# Fitting a minibinder to a TerB family tellurite resistance protein

A surface that mixes oily and charged side chains poses a double problem: a binder must cover the nonpolar groups without stranding the charges away from water or a partner. The site considered here, on a TerB family tellurite resistance protein from Bacteroidota, is such a surface, with tryptophan, leucine and isoleucine lying among lysines and arginine.

The target, possibly one domain of the full protein: MTEEYKVLSQEEYETLKNAISWITILVAGADDNIDPQETEWAEKLANIRAFSLDEELKSYYTDVGVDFQERLHKMIADMPDDKDERAEILTKELSKLNPILAKLETSVGALLYESFTSFAKHVAKASGGFLRFFSISAEEKKVIQLNMIDPIEYHPDV

The starting design, a helical minibinder of 69 residues: SVLDEAKEFLEDFYEEGLITKDLKEYIVRKVEELAKEMEESGEEITEIERNDNYMVVIFDDIEEARRNQ

Predicted complex (target, then binder):
Amino acid sequence: MTEEYKVLSQEEYETLKNAISWITILVAGADDNIDPQETEWAEKLANIRAFSLDEELKSYYTDVGVDFQERLHKMIADMPDDKDERAEILTKELSKLNPILAKLETSVGALLYESFTSFAKHVAKASGGFLRFFSISAEEKKVIQLNMIDPIEYHPDV
Amino acid sequence: SVLDEAKEFLEDFYEEGLITKDLKEYIVRKVEELAKEMEESGEEITEIERNDNYMVVIFDDIEEARRNQ
Repeated sequence: MTEEYKVLSQEEYETLKNAISWITILVAGADDNIDPQETEWAEKLANIRAFSLDEELKSYYTDVGVDFQERLHKMIADMPDDKDERAEILTKELSKLNPILAKLETSVGALLYESFTSFAKHVAKASGGFLRFFSISAEEKKVIQLNMIDPIEYHPDV
Repeated sequence: SVLDEAKEFLEDFYEEGLITKDLKEYIVRKVEELAKEMEESGEEITEIERNDNYMVVIFDDIEEARRNQ
């Protein structure tokens, strides 16, 4: 964990790490059940991000990768079978990120926000390998916007 | 096409700083070669199978590149 995250409590950083698992379930489960291949590709997508050139993203995704499958499967086991109930729970859980992201320096918060939306898009695209006949589903297209997370922009001023 | 989607996937990785330009171009060539091989095989290969084959190549080559860092 890099210095930029030390403003967060241990509990807040754990909640921040949960984001990737929550997004995986939200996107991959948006229109049906999550199959094992989708969880495998989600892990690969998270692990690729541990090689980010941005040290803050590299550190975060390295920590996420330590226990990714254990964390994800426990969360899936705790979720209801009904996709609409899952989406409601995940929306509530993901909204907890807003006060946490707001504690970070704006540049770091923006990197994470943009990375989360990119991760959601890539989960949907990789899952489309099984759904390619039918395109990315309308449900997945809506959820990859991550509307429950407030956008964070960083424009270096003069 | 499924091939175009795979190329967009790699472009996204490059634009996000997750892979180098050289690695992107290498993997693009690998997936293009695979597409040609699948077309020339004469086998009936579904769009789902094509996408899966591209995803395997993409992730395998990225992981191999990371082992050399």

All structures and binding outcomes described here come from computation, and none has been measured. Mutations always refer to the binder, and each variant is built on the running best and compared with it.

## 1. N51H and R66M

In the binder's third helix, Asn51 grazes target Ala126 and Gly128, while Arg66 rests on target Phe51. The variant is superior to the start by the score and becomes the running best.

His51 hydrogen-bonds to the target backbone at Lys125, Ala126 and Gly128, and Met66 lies against target Ile48 as well as Phe51. Either gain may outweigh the losses elsewhere, which include binder Glu8's salt bridge to target Lys125.

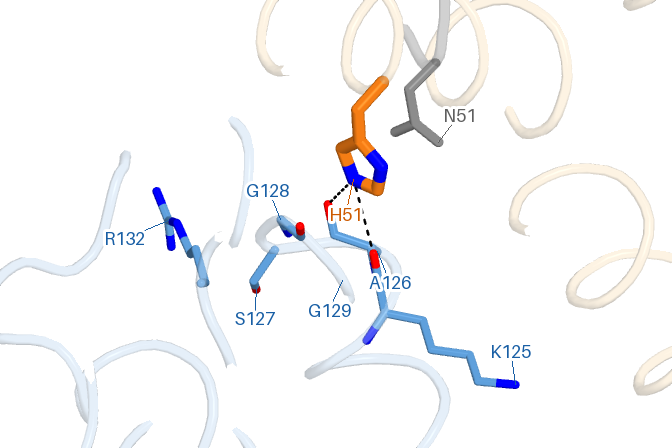
N51H beside target Lys125, Ala126 and Gly128, with the old side chain gray, the new one orange and target residues blue. Throughout, dashed lines are the polar contacts of just the one model drawn; the text counts only contacts that most of the models share.

## 2. L18M, I19V, F59M and I62P

Binder loop residue Leu18 touches target Ile48 and Arg49, while its neighbor Ile19 has no steady partner. In helix 3, Phe59 covers target Trp41, Lys44, Leu45 and Ala126, and Ile62 meets target Ile48.

Together these mutations are expected to hurt badly, and no reliable complex emerges. Proline may disrupt the helix, and methionine lacks phenylalanine's broad face, but their effects cannot be separated.

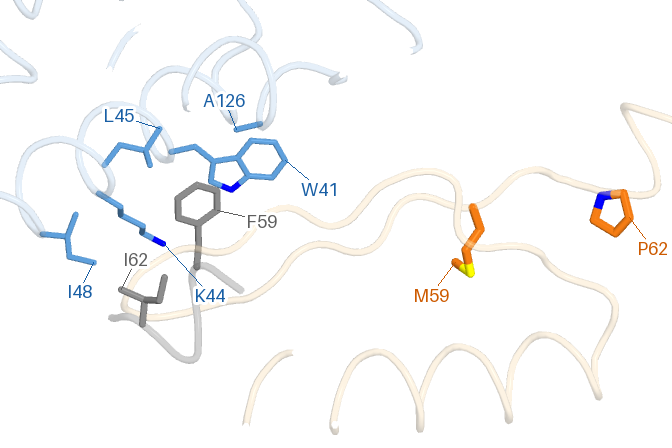
F59M and I62P laid onto the earlier pose, near target Trp41, Leu45 and Ile48.

## 3. E16Q and E47D

Glu16, in binder helix 1, hydrogen-bonds to target Ser118 and pairs with target Lys121. Glu47 in helix 3 brushes target Leu131. By the score, the variant is far inferior.

Its placement on the target is uncertain. Glutamine can hydrogen-bond but cannot form a salt bridge, so the lost charge is a plausible cause, though shortening residue 47 may contribute.

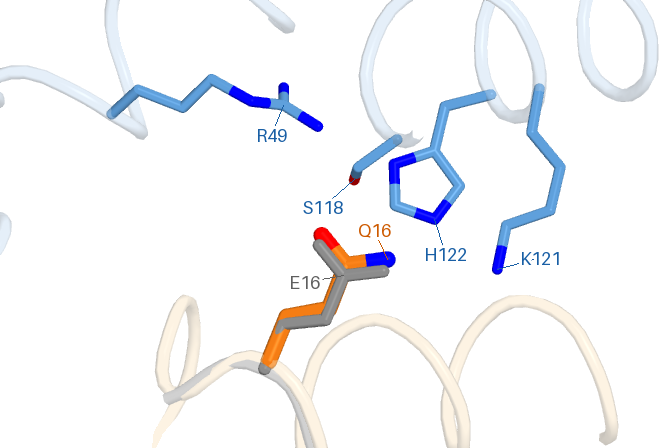
E16Q superimposed on the earlier pose, with target Ser118 and Lys121.

## 4. L18I

The binder's Leu18, in the loop after helix 1, leans on target Ile48 and Arg49. Replacing it with its isomer is expected to hurt greatly.

Ile18 reaches the same residues, and binder Asp12 even gains a hydrogen bond to target His122, so the contacts do not explain the result. Branching closer to the backbone might strain the loop.

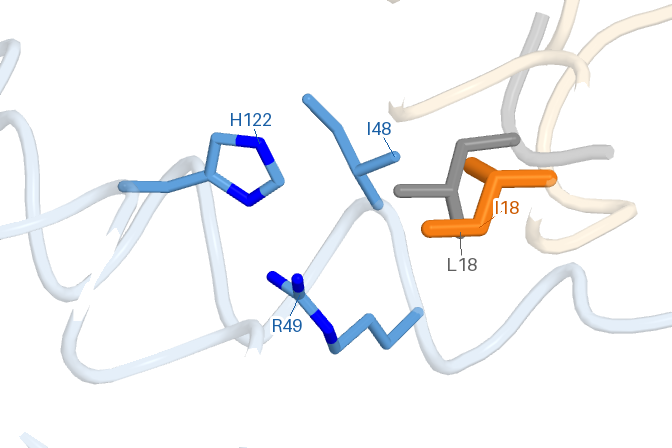
L18I next to target Ile48, Arg49 and His122.

## 5. F13W

From binder helix 1, Phe13 nestles among target Leu45, Ile48 and His122. Tryptophan here proves far inferior by the score, leaving no trustworthy binding mode. Since this is the only mutation, the likely reading is that the space accommodates a single ring but not the larger indole.

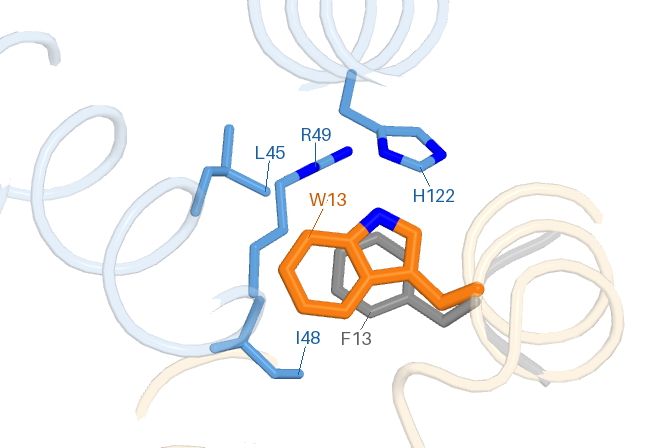
F13W placed on the earlier pose, among target Leu45, Ile48 and His122.

## 6. H51E, M55W, F59D and Q69V

Binder His51 holds the target backbone, Met55 touches target Trp41 and Ala126, Phe59 covers the patch around target Leu45, and terminal Gln69 meets target Phe51. This set is expected to hurt severely.

The binder cannot be placed with confidence. Burying aspartate against a nonpolar patch is probably costly, and glutamate cannot donate hydrogen bonds as histidine can, although no single cause is isolated.

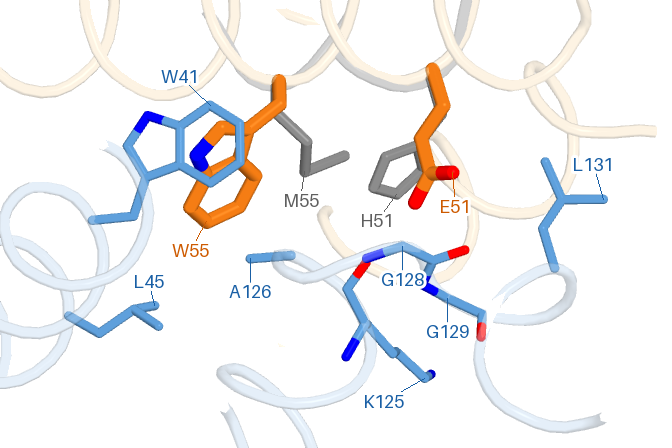
H51E and M55W overlaid on the earlier pose, near target Trp41, Ala126 and Gly128.

## 7. E5A and I48L

Glu5 in binder helix 1 skims target Phe130, and the binder's own Ile48, in helix 3, rests against target Leu131. The pair is inferior by the score.

Ala5 settles against target Phe130, but Leu48 has no steady partner, and binder His51 loses its packing against target Gly128. The small new contact may not repay the looser fit along this target loop.

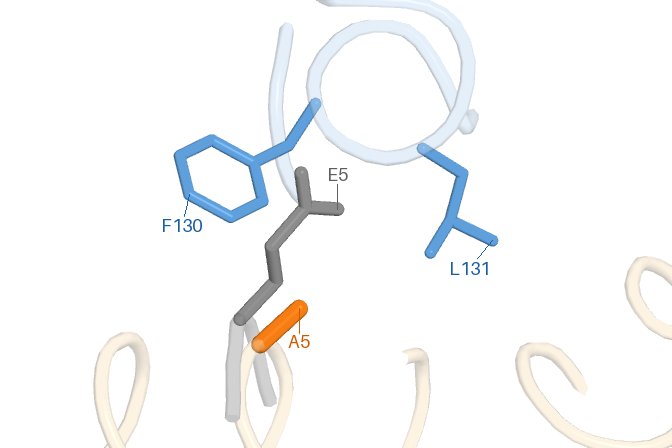
E5A beside target Phe130 and Leu131.

## 8. F59I

The ring of binder Phe59 spans target Trp41, Lys44, Leu45 and Ala126. Isoleucine in its place is expected to hurt a great deal.

Ile59 no longer reaches target Ala126. Binder His51 also loses its packing there, and binder Leu18 parts from target Ile48. New contacts, including a salt bridge from binder Asp60 to target Lys44, do not compensate. The patch seems to need the ring's reach and flat shape as well as its hydrophobicity.

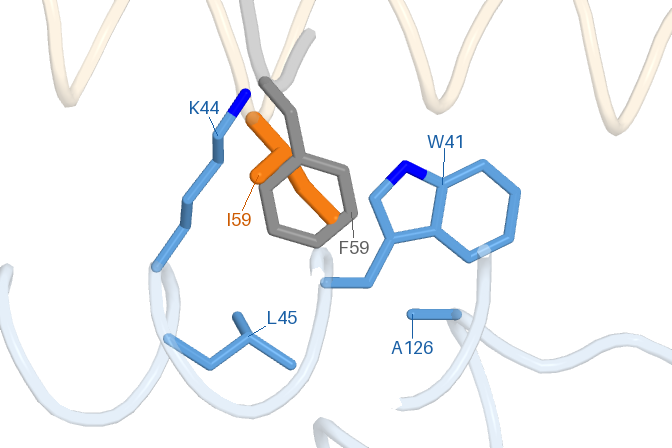
F59I facing target Trp41, Lys44, Leu45 and Ala126.

## 9. E8D, F13L, H51Y and D52M

On the binder, Glu8 lightly touches target Lys125, Phe13 fits among target Leu45, Ile48 and His122, His51 bonds to the target backbone, and Asp52 lies against target Trp41. The score rates this variant inferior.

Met52 still meets target Trp41, but Leu13 keeps only target Ile48, and Asp8 and Tyr51 make no lasting contact. Thinner packing and missing hydrogen bonds are both likely contributors.

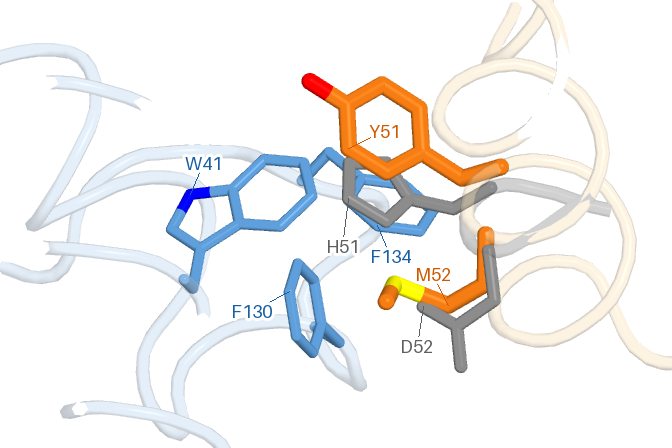
H51Y and D52M with the old binder laid onto the new pose, near target Trp41, Phe130 and Phe134.

## 10. E8M, H51Y, I62Y and E63V

Binder Glu8 and His51 lie by target Lys125, Ile62 touches target Ile48, and Glu63 forms a salt bridge with target Lys44. Changing all four is expected to hurt substantially.

No dependable arrangement is predicted. Valine cannot keep the salt bridge, and the tyrosines may be too bulky. Variant 1 remains the running best.

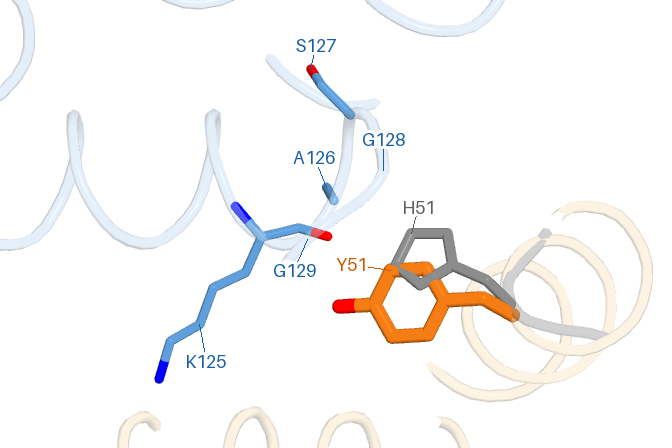
H51Y set onto the earlier pose, along target Lys125 to Gly129.

## 11. D52R

Asp52, in binder helix 3, sits against target Trp41. Reversing its charge is expected to help, and D52R joins the running best.

Arg52 forms a salt bridge with target Asp35, although it gives up the packing on Trp41 and binder His51 loosens against target Ala126. The gain probably comes from offering a long, positive side chain to an acidic edge of the site.

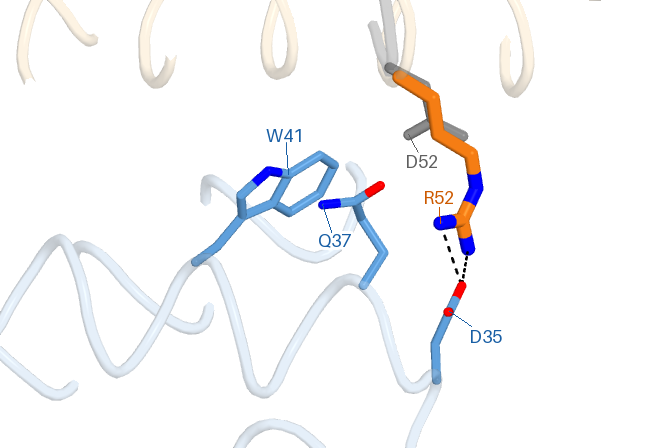
D52R near target Asp35, Gln37 and Trp41.

## 12. I48L and V56I

In helix 3 of the new running best, Ile48 has no steady target contact and Val56 just reaches target Trp41. The score is essentially unchanged, so the variant is set aside.

Leu48 rests on target Leu131, and Ile56 brushes target Gln37 and Trp41. These peripheral contacts may bury too little surface to matter.

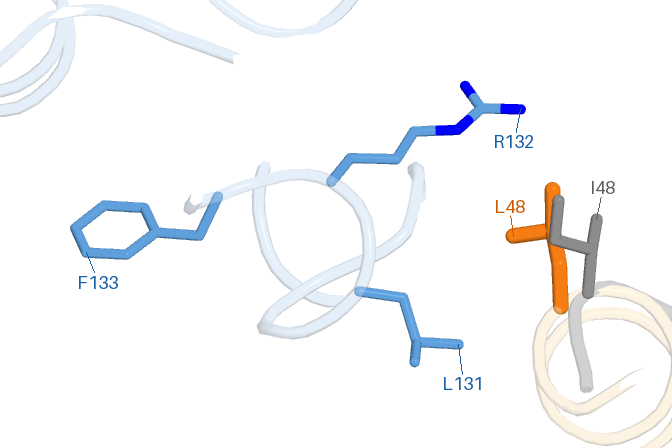
I48L beside target Leu131, Arg132 and Phe133.

## 13. K30R and V56I

Lys30, in binder helix 2, has no regular partner on the target, while Val56 skirts target Trp41. This variant is about level by the score and is not kept.

Arg30 stays off the interface, and Ile56 again only grazes target Gln37 and Trp41, consistent with conservative changes having little effect.

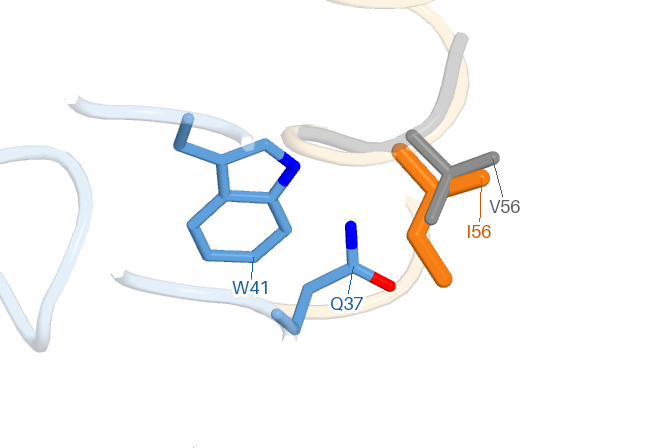
V56I next to target Gln37 and Trp41.

## 14. F9I, D12N, F13W and F59Y

In binder helix 1, Phe9 lies on target His122 and Lys125, and Asp12 pairs with that lysine. Binder Phe13 and Phe59 share the patch around target Leu45. The result is far inferior by the score, with no convincing complex.

F13W was already very unfavorable alone and could account for this, so little can be inferred about the other mutations.

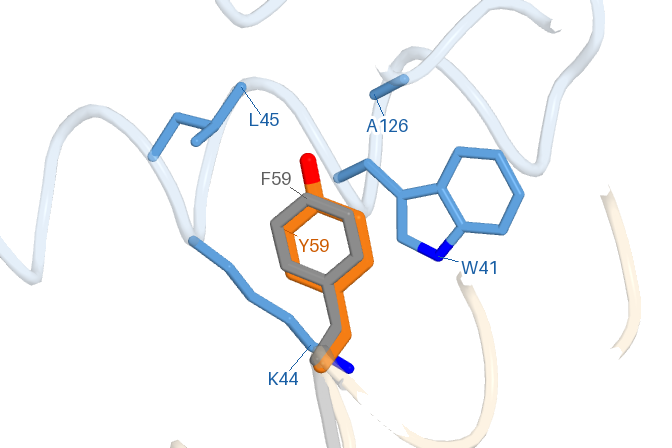
F59Y mapped onto the earlier pose, with target Trp41, Lys44 and Leu45.

## 15. R52K and M55W

Binder Arg52 pairs with target Asp35, and binder Met55 contacts target Trp41 and Ala126. These mutations are expected to hurt sharply.

Lys52 lies against target Phe130 and makes no bridge to Asp35. Trp55 adds contact with target Lys125, but that lysine loses its salt bridge to binder Asp12 and its backbone hydrogen bond to binder His51. Binder Glu16 switches from target Lys121 to Arg49. The indole may displace the polar network, though the shorter lysine could also be responsible.

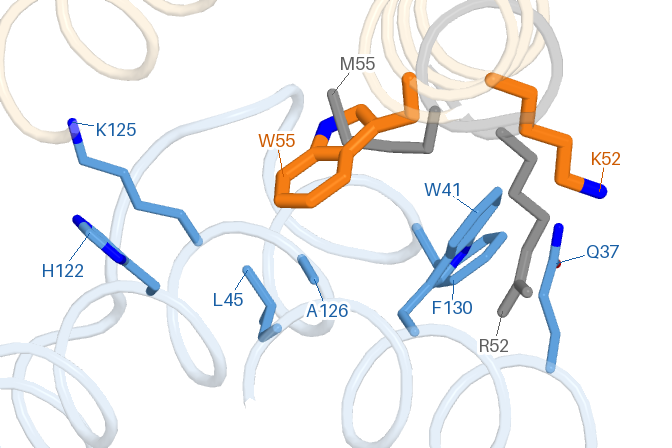
M55W and R52K among target Trp41, Lys125, Ala126 and Phe130.

## 16. E47F and I62V

In binder helix 3, Glu47 now lacks a steady contact, while Ile62 presses on target Ile48. The variant comes out inferior by the score.

Phe47 only skims target Arg132. Val62 still touches target Ile48, but binder Met66 no longer does, suggesting that coverage of this nonpolar residue thins with little gained in return.

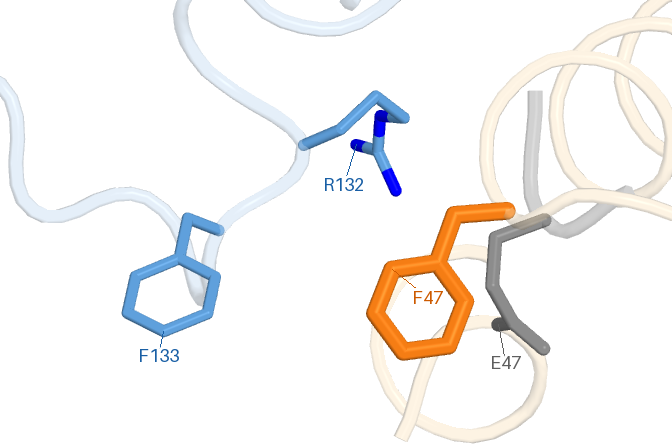
E47F near target Arg132 and Phe133.

## 17. K30R, I45L, I48L and V56I

Binder Lys30, Ile48 and loop residue Ile45 have no steady target contacts, and Val56 lightly meets target Trp41. The combination is superior to variant 11 by the score and becomes the running best.

Arg30 and Leu45 stay off the interface. Leu48 brushes target Ser127, Gly128 and Leu131, and Ile56 grazes target Gln37 and Trp41. Elsewhere, binder Arg52 gains packing on target Trp41, and binder Phe59 on target Ile48, hinting at a better-seated helix 3. Only I45L is new relative to variants 12 and 13, but it is never tested alone, so the credit belongs to the combination.

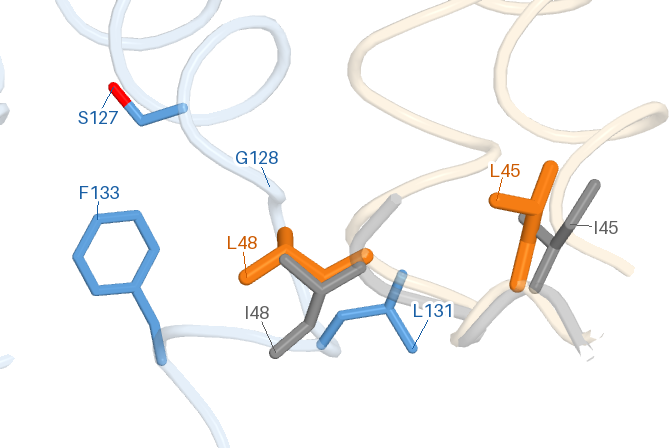
I48L and I45L with target Ser127, Gly128, Leu131 and Phe133.

## What this target wants from a binder

Variant 17 is the overall best, carrying K30R, I45L, I48L, N51H, D52R, V56I and R66M. It is far superior to the start by the score, and its interface is predicted with confidence.

Its sequence: SVLDEAKEFLEDFYEEGLITKDLKEYIVRRVEELAKEMEESGEELTELERHRNYMIVIFDDIEEAMRNQ

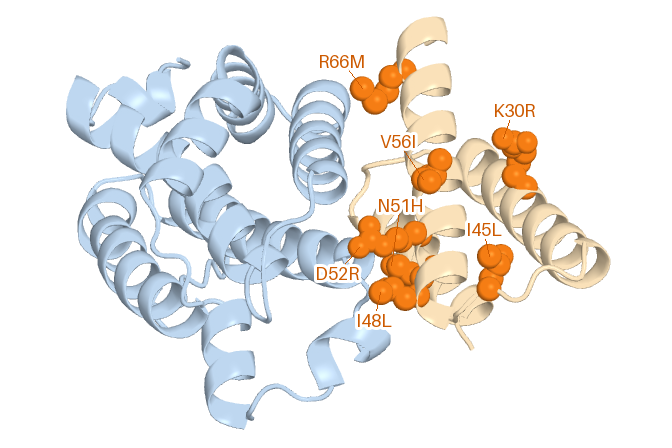
The whole final complex, with the target pale blue, the binder pale orange and side chains that differ from the start as orange spheres.

The predictions favor phenylalanines at binder positions 13 and 59, together covering target Trp41, Leu45, Ile48 and His122, with leucine at position 18. Binder Phe9, Met55, Ile62 and Met66 extend this nonpolar face.

Around it, they favor complementary polar groups: acids at binder positions 12 and 16 for target Lys121 and Lys125, acids at 60 and 63 for target Lys44, arginine at 52 for target Asp35, and histidine at 51 for the target backbone near Gly128. Of these, only the arginine is supported by a single mutation.

The clearest things to avoid in the binder are tryptophan at 13 and isoleucine at 18 or 59, each expected to hurt greatly on its own. Combined variants also caution against proline in helix 3, charge at 59, extra bulk at 55 and loss of the polar partners. Positions at or beyond the rim appear more tolerant, and conservative changes there may help in combination.